# Minibinder interface with a flavin reductase like domain

Target, a flavin reductase like domain-containing protein from Hyphomicrobiales: MRSRMNQQASPVAGRDIHVDAFKAVMRNVAGAVSVVTAAHDRRRAGLTATSLTALSADPPTVIVCVNRNASAWPTIEAAGHFAINVLAARHQSIADRFAGRGDFKGEARFDEGDWARLTTGAPTLDGALAVLDCQTEEAIERYSHTILIGRIKAIRHAQDEGALLYWRGLYGKLDESLQHGAGI

Starting minibinder, 63 residues: MSVEEEAEEIIEELKREGKRFEVAYFAPDDDGNVEIDIYVYDGSSDFNSISPRNLVKEYILRR

Modelled complex:
């Protein structure tokens, strides 16, 4: 049941931006590349993602969005945990593997890289730029994706590693000279 | 000295020595104990040295 104000806006408010225009614009948003991983029933799964966002420092929490059609989704859902493995500049082949390049699926994705565990049991990548080991606090279904809110249980990071970025459908690296600026 | 302060001293020494290392921080356990781990790797001449087979020392700092 809608208010009278909603009725006055309905014809215009019902239209969406064309999906191709939206996708074109989103290609300009550079993203840090991560692999989201989980383990359940002694099976590991993971997928490449660029949707990691910090939610809160107190308590330490993050957000990542996962396509439910991804082969890793059933494992992530059942596990109740996940790790976010922020990739270093040298990890492009791992990013490709977890994005489905080379048709690697399931456990085979983990044949590259050295994987361990921290607190939750989620697979964690040794030498990653950062690892965020999360207990799933909430999972919110929206359209094709689920928003995962992760409560941080452990973190791990390497020193002096450059970042792997994804921009306009291409991988890039950020390990060159950086310029000082106002703190954010 | 707290676990955090002890870790900071080790980290600063590792940086001065040009060592390759990782740091792991854990949420306090059910008893409130804090843990910080530091993993040090052989291969200071190779930036791709972070691998379990190159691990030469661990600091497990727990209180």
């Amino acid at each position: 049941m809608r208010s009278r104000m909603n009725q006055q806006a309905s014809p215009v408010a019902g239209r969406d931006i064309h999906v191709d225009a939206f996708k074109a614009v989103m290609r300009n948003v550079a993203g840090a590349v991560s692999v989201v991983t989980a383990a359940h029933d002694r099976r590991r799964a993971g997928l490449t993602a660029t949707s990691l966002t910090a939610l809160s420092a107190d308590p330490p929490t993050v957000i990542v969005c996962v396509n439910r059609n991804a082969s890793a989704w059933p494992t992530i859902e059942a596990a109740g945990h996940f790790a976010i493995n922020v990739l270093a500049a040298r990890h492009q082949s791992i990013a490709d593997r977890f994005a489905g390049r080379g048709d690697f699926k399931g456990e085979a994705r983990f044949d590259e890289g050295d994987w361990a565990r921290l607190t939750t049991g989620a697979p964690t990548l040794d030498g990653a730029l950062a690892v965020l080991d999360c207990q799933t606090e909430e999972a919110i279904e929206r359209y094709s994706h689920t928003i995962l809110i992760g409560r941080i249980k452990a973190i791990r990071h390497a020193q002096d590693e450059g970042a792997l970025l994804y921009w306009r459908g291409l991988y890039g690296k950020l390990d060159e000279s950086l310029q000082h600026g106002a703190g954010i | 000295m707290s676990v955090e302060e002890e870790a900071e001293e080790i980290i600063e020494e590792l940086k001065r020595e040009g060592k390759r290392f990782e740091v792991a921080y854990f949420a306090p356990d059910d008893d409130g104990n804090v843990e910080i781990d530091i993993y040090v790797y052989d291969g200071s001449s190779d930036f791709n040295s972070i691998s379990p087979r190159n691990l030469v020392k661990e600091y497990i700092l727990r209180r």

The site centred on the target strand from Lys153 to Ala158, with loop residues including Arg90, Asp114, Leu118, Asp126, Gly127 and Gln159 around it. The binder's first strand paired with this stretch through backbone hydrogen bonds from Phe21, Val23, Tyr25 and the adjoining Ala27. Its second strand and a loop added side-chain contacts. Below, residues numbered 60 or higher belong to the target, and lower numbers to the binder.

All structures and effects were computed, not measured, and rest on a model's assessment of the predicted interface. Each design was compared with its parent, the best sequence up to that point.

## The paired strand and its supports

K15A/F26S was predicted to be strongly damaging. Binder Phe26 had rested against target Leu118 and Ala154, whereas serine only brushed the nearby surface. Lys15, in the helix, had merely grazed Gln159, and alanine made no lasting contact. Uncovering a hydrophobic patch seemed the likelier cause, although the edits were not separated.

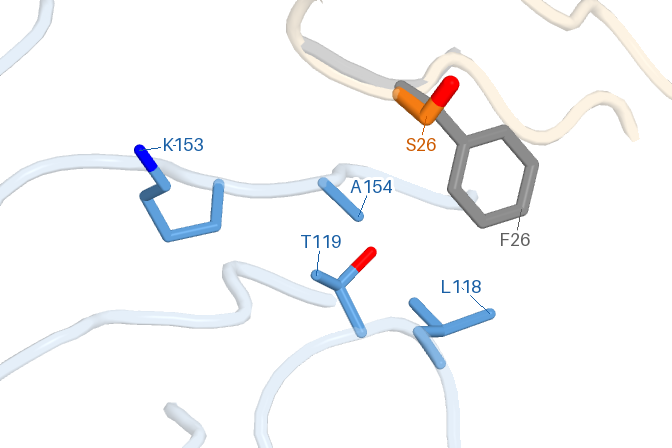
F26S near target Leu118, Thr119, Lys153 and Ala154, with the old side chain in gray, the new one in orange and target residues in blue. In every panel, a dashed line is a polar contact in that particular model; only those that persist from model to model count as bonds in the text.

With Y41E/S51D, the modelled interface deteriorated sharply. Binder Tyr41 had hydrogen-bonded to target Arg156, and Ser51 had lain lightly against Asp114. Neither new carboxylate found a steady partner, and the binder shifted on the target. The lost bond may have mattered, as may the added negative charge near Asp114.

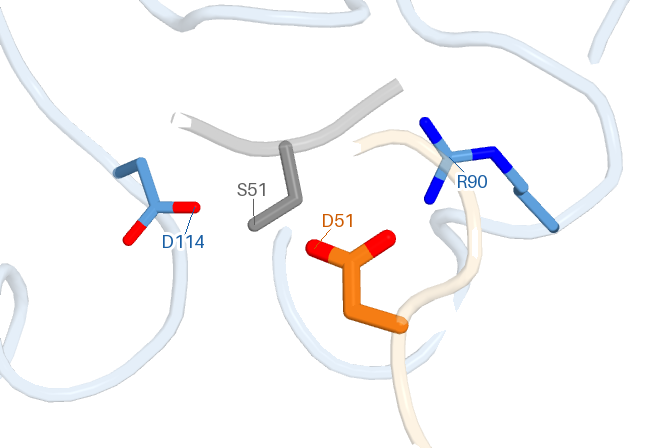
S51D with target Arg90 and Asp114, the old binder overlaid on the new pose.

Y25W/A27F was predicted to be tolerated, with no clear gain, so the parent stayed. Trp25 kept the tyrosine's backbone bond and packing with target Ile155. Phe27 retained the contacts with Lys153 and also reached Pro60, Ile152 and Ile155, while binder Asn48 packed against Arg90. This end of the strand apparently had room for larger rings.

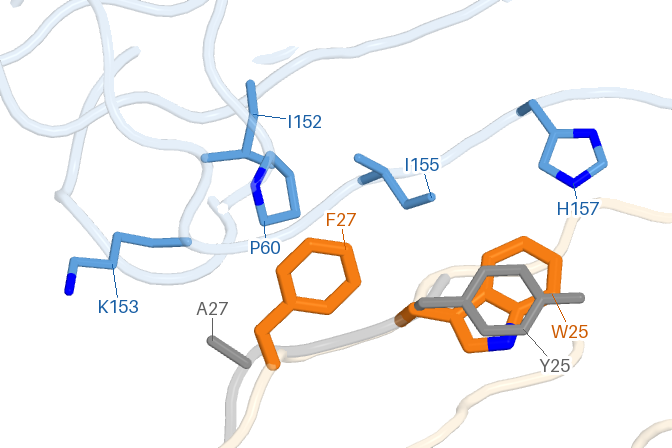
Y25W and A27F beside target Pro60, Ile152, Lys153, Ile155 and His157.

E22T/V23N was expected to reduce affinity substantially. Binder Glu22 had formed a salt bridge with target Arg156 and a hydrogen bond to the Gly127 backbone. The shorter threonine hydrogen-bonded to Arg156 but lost Gly127. Asn23 preserved the backbone pairing with His157 and added a hydrogen bond to that residue. One reading was that position 22 needed enough length to reach the loop.

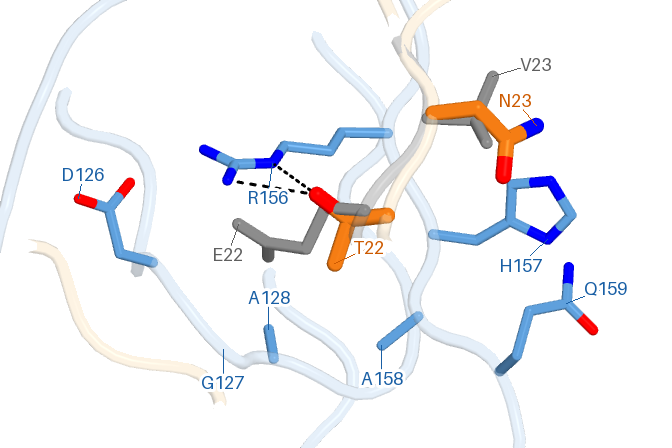
E22T and V23N near target Gly127, Arg156, His157 and Ala158.

The modelled interface also deteriorated greatly with F26L/P52G. Leu26 still met target Ala154 but no longer covered Leu118, and Gly52 gave up the proline's packing against Asp114. Hydrophobicity alone may have been insufficient at position 26, though glycine could also have loosened the binder's loop.

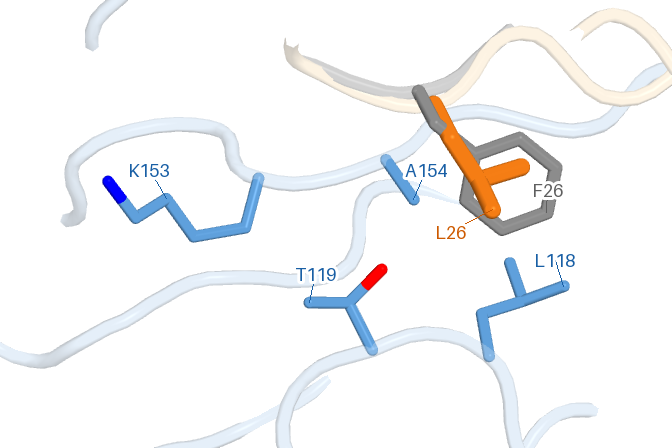
F26L beside target Leu118, Thr119, Lys153 and Ala154.

E22Q/F26Y was predicted to be advantageous and became the parent. Binder Gln22 kept the bond to Gly127 and replaced the salt bridge with hydrogen bonds to both Arg156 and Asp126. An amide can donate as well as accept, which plausibly suited these oppositely charged target residues. Tyr26 covered Leu118 and Ala154 as phenylalanine had. Binder Ile50 gained packing on Asp126, while Tyr39 and Tyr41 lost their contacts with Arg156.

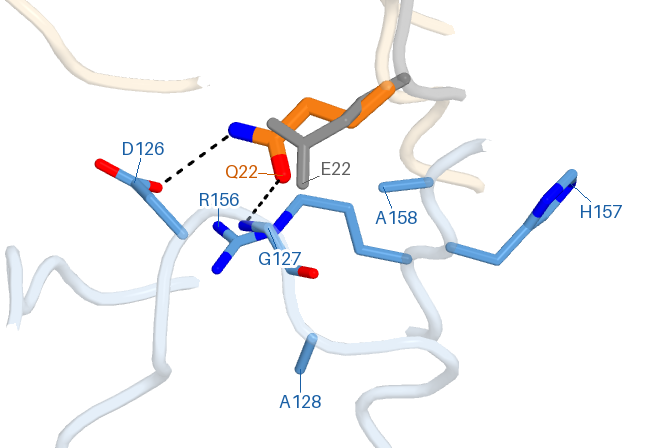
E22Q among target Asp126, Gly127, Arg156, His157 and Ala158.

## The region around target Asp126 and Gln159

F21I/N48W was predicted to be highly damaging. Ile21 maintained the phenylalanine's backbone bond and packing with target Gln159, and Trp48 lost only a faint contact with Arg90. The clearer changes lay elsewhere: binder Gln22 lost its bonds to Asp126 and Arg156, and Ile50 left Asp126. Either edit might have disturbed this neighbouring network.

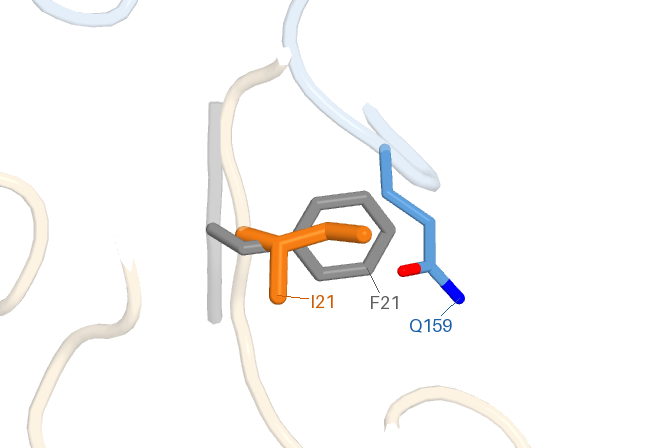
F21I next to target Gln159.

E12D/Q22E was expected to reduce affinity. Binder position 12 had no steady target contact with either side chain. Glu22 restored the Arg156 salt bridge, and Tyr39 and Tyr41 regained their contacts there, but the carboxylate now sat close to the negative Asp126. Repulsion in place of a hydrogen bond was the likely cost, although an effect of Asp12 on the helix could not be excluded.

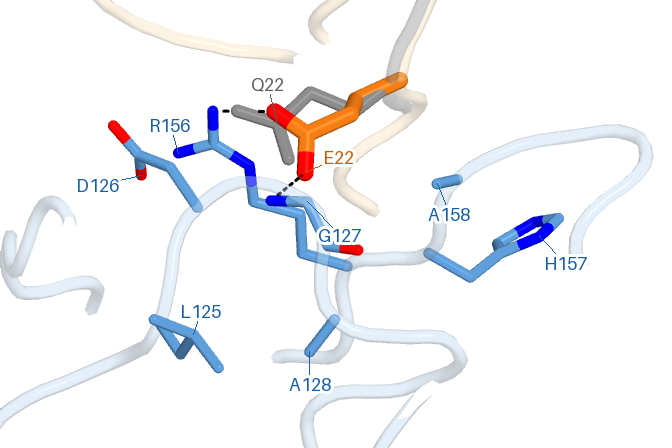
Q22E among target Asp126, Gly127, Arg156, His157 and Ala158.

With F21W/V23A, the modelled interface improved, and both edits were carried forward. Where phenylalanine had packed only against target Gln159, Trp21 spread across His157, Ala158 and Gln159 and gained further hydrogen bonding to Gln159. Ala23 kept the backbone bond to His157 but gave up valine's packing. Binder Arg20 now packed on Gln159, and Tyr25 hydrogen-bonded to His157. The smaller residue may have made room for the larger ring, but neither edit was tested alone.

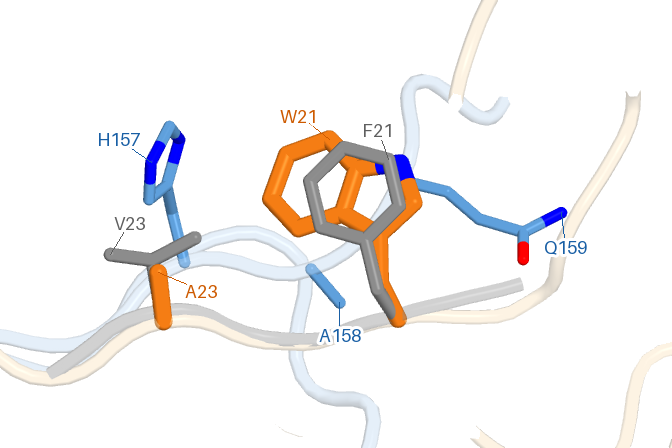
F21W and V23A along target His157, Ala158 and Gln159.

## The binder loop at positions 50 to 52

I50L/P52H was predicted to be damaging. Binder Ile50 had lain against target Asp126 and Gly127, while leucine kept only Gly127. His52 lost the proline's contact with Asp114 and scarcely reached Asp126. The loop's fit probably depended on side-chain shape, since even an isomer of isoleucine did not reproduce its contacts in this design.

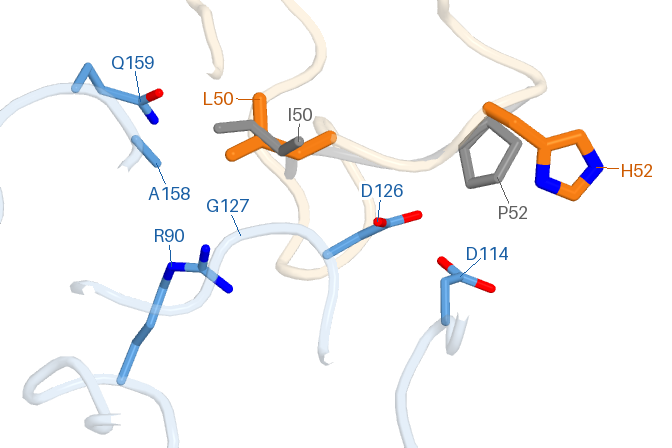
I50L and P52H near target Asp114, Asp126 and Gly127.

For K15Y/I50T, a large reduction in affinity was expected. In this parent, binder Lys15 formed a salt bridge with target Asp160, and tyrosine offered no lasting contact in its place. Thr50 touched Gly127 but not Asp126, and Gln22 lost its bonds to Asp126 and Arg156. Isoleucine may have helped to seat the glutamine, though the missing salt bridge could also have contributed.

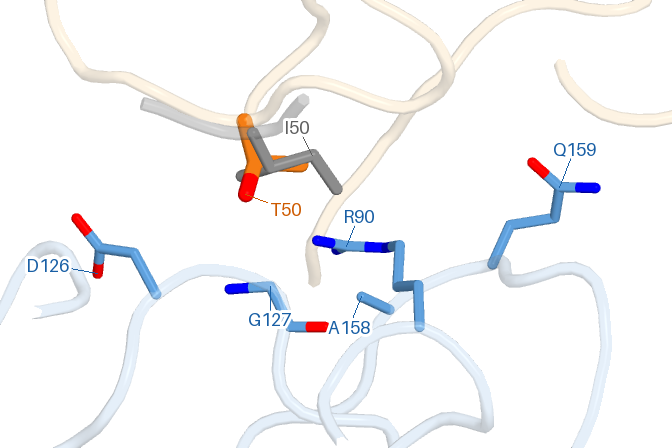
I50T near target Arg90, Asp126, Gly127, Ala158 and Gln159.

## The paired strand and the turn leading into it

K19Y/A23E was predicted to be severely damaging. Binder Lys19 had only skimmed target Gln159, and Ala23 had paired with His157 through its backbone. The edited binder could not be placed reliably, so no new contacts were available to explain the result. Crowding by a long, charged side chain at position 23 was one possibility.

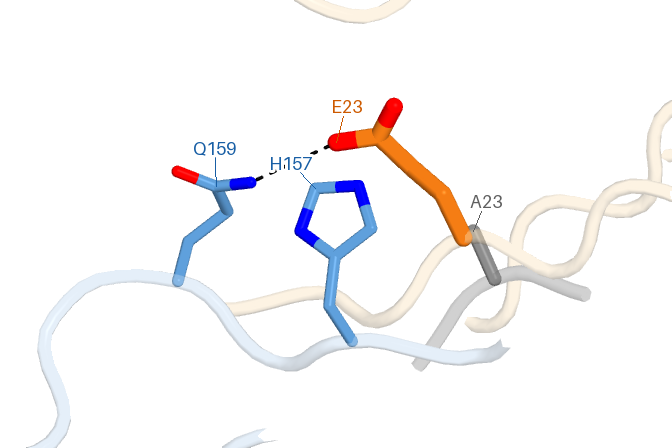
A23E with target His157 and Gln159.

K19L/Q22E made the modelled interface deteriorate markedly. Leu19 stayed as marginal to target Gln159 as lysine had been. Glu22 bridged to Arg156 and kept Gly127, but the bond to Asp126 disappeared. Binder Ile50 and Pro52 lost their packing, and Arg20 came close to the likewise positive Arg90. New contacts from Tyr39 to Arg156 and Phe47 to Gln159 did not compensate. The result again suggested a preference for the amide at position 22.

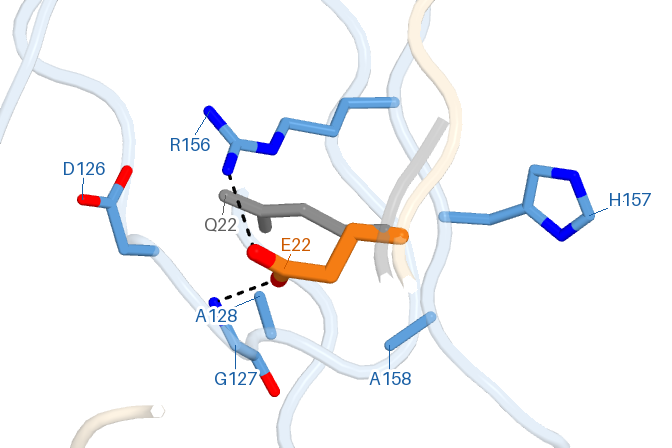
Q22E beside target Asp126, Gly127, Arg156 and Ala158.

Y25F/A27G was expected to reduce affinity. Lacking the hydroxyl, binder Phe25 made no hydrogen bond to target His157. It still packed there and kept its backbone bond to Ile155, but lost the packing on Ile155. Gly27 lost both the backbone bond and the packing that alanine had made with Lys153, perhaps because glycine's flexibility let the end of the strand fray.

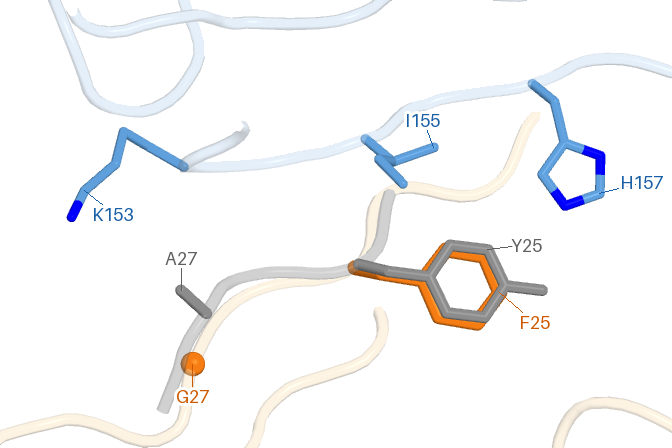
Y25F and A27G along target Lys153, Ile155 and His157.

R20L/Y25F was predicted to be very damaging. The edits replaced binder Arg20, which had packed on target Gln159, and removed the Tyr25 hydroxyl near His157. No dependable binding position emerged, so the loss could not be traced to particular contacts.

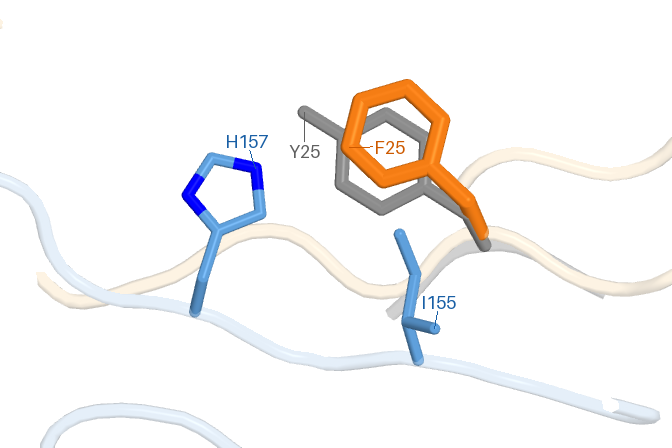
Y25F with target Ile155 and His157.

With K19S/R20M, the modelled interface deteriorated steeply. Ser19 grazed target Gln159 and Met20 packed against it, much as the original residues had, and binder Trp21 even gained a hydrogen bond there. These contacts did not explain the outcome. Removing positive charge near target Asp160 and Glu161 might have played a part.

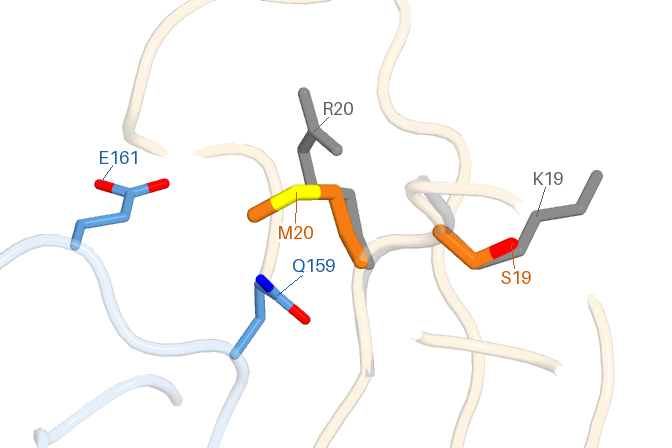
K19S and R20M near target Gln159 and Glu161.

K19L/Y25A was predicted to be damaging. Leu19 again made only a glancing contact with target Gln159. Binder Ala25 preserved the backbone bond and packing with Ile155, but lost both the packing and the hydrogen bond with His157. This suggested a role for a ring with a polar group, although the edit at position 19 could have shared the cost.

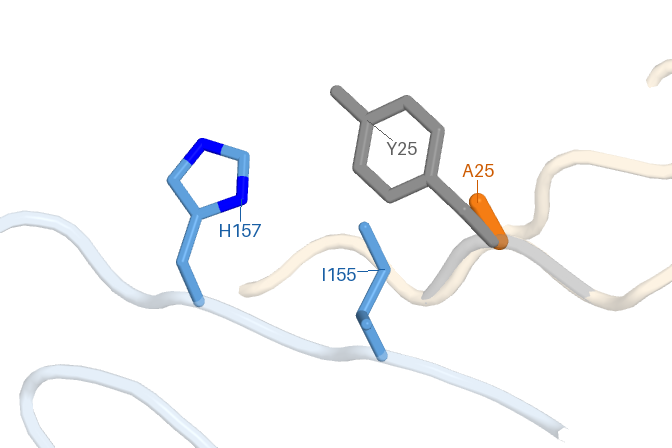
Y25A beside target Ile155 and His157.

## What the target wants from a binder

The best design carried F21W/E22Q/V23A/F26Y. It was predicted to bind better than the starting sequence, and its interface was modelled with confidence.

Best sequence: MSVEEEAEEIIEELKREGKRWQAAYYAPDDDGNVEIDIYVYDGSSDFNSISPRNLVKEYILRR

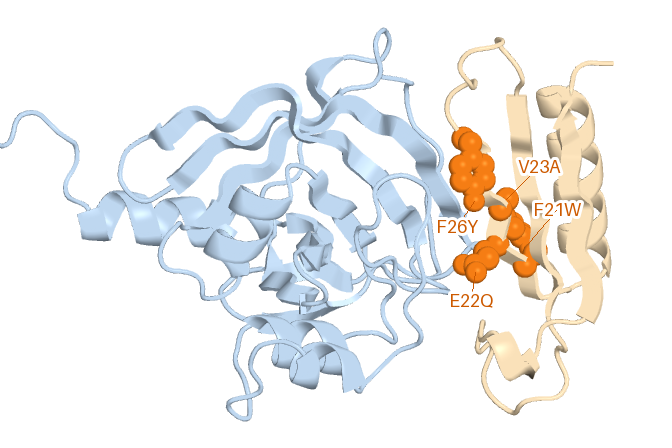
The final complex, with the target in pale blue, the binder in pale orange and side chains that differ from the start as orange spheres.

The predictions favored a binder strand whose backbone at positions 21, 23, 25 and 27 paired with target Gln159, His157, Ile155 and Lys153. Along it they favored a broad tryptophan at 21 together with a small alanine at 23, and a neutral glutamine at 22 linking Asp126, Gly127 and Arg156. Position 25 suited tyrosine, with tryptophan tolerated in an earlier parent, and position 26 suited an aromatic ring over Leu118 and Ala154. Position 27 accepted alanine or phenylalanine.

Around the strand, the predictions favored keeping binder Ile50 against Asp126 and Gly127, and Pro52 against Asp114, which Ser51 and Arg53 also contacted in the best design. Lys15, Lys19 and Arg20 were likewise best retained near the target loop running from Gln159 to Glu161.

Designs fared worse with glutamate or threonine at 22, asparagine or glutamate at 23, phenylalanine or alanine at 25, a non-aromatic residue at 26, glycine at 27 or 52, or added acids at 41 and 51. Because every design combined edits, these predicted preferences were firmest where several designs agreed, as at positions 22 and 26.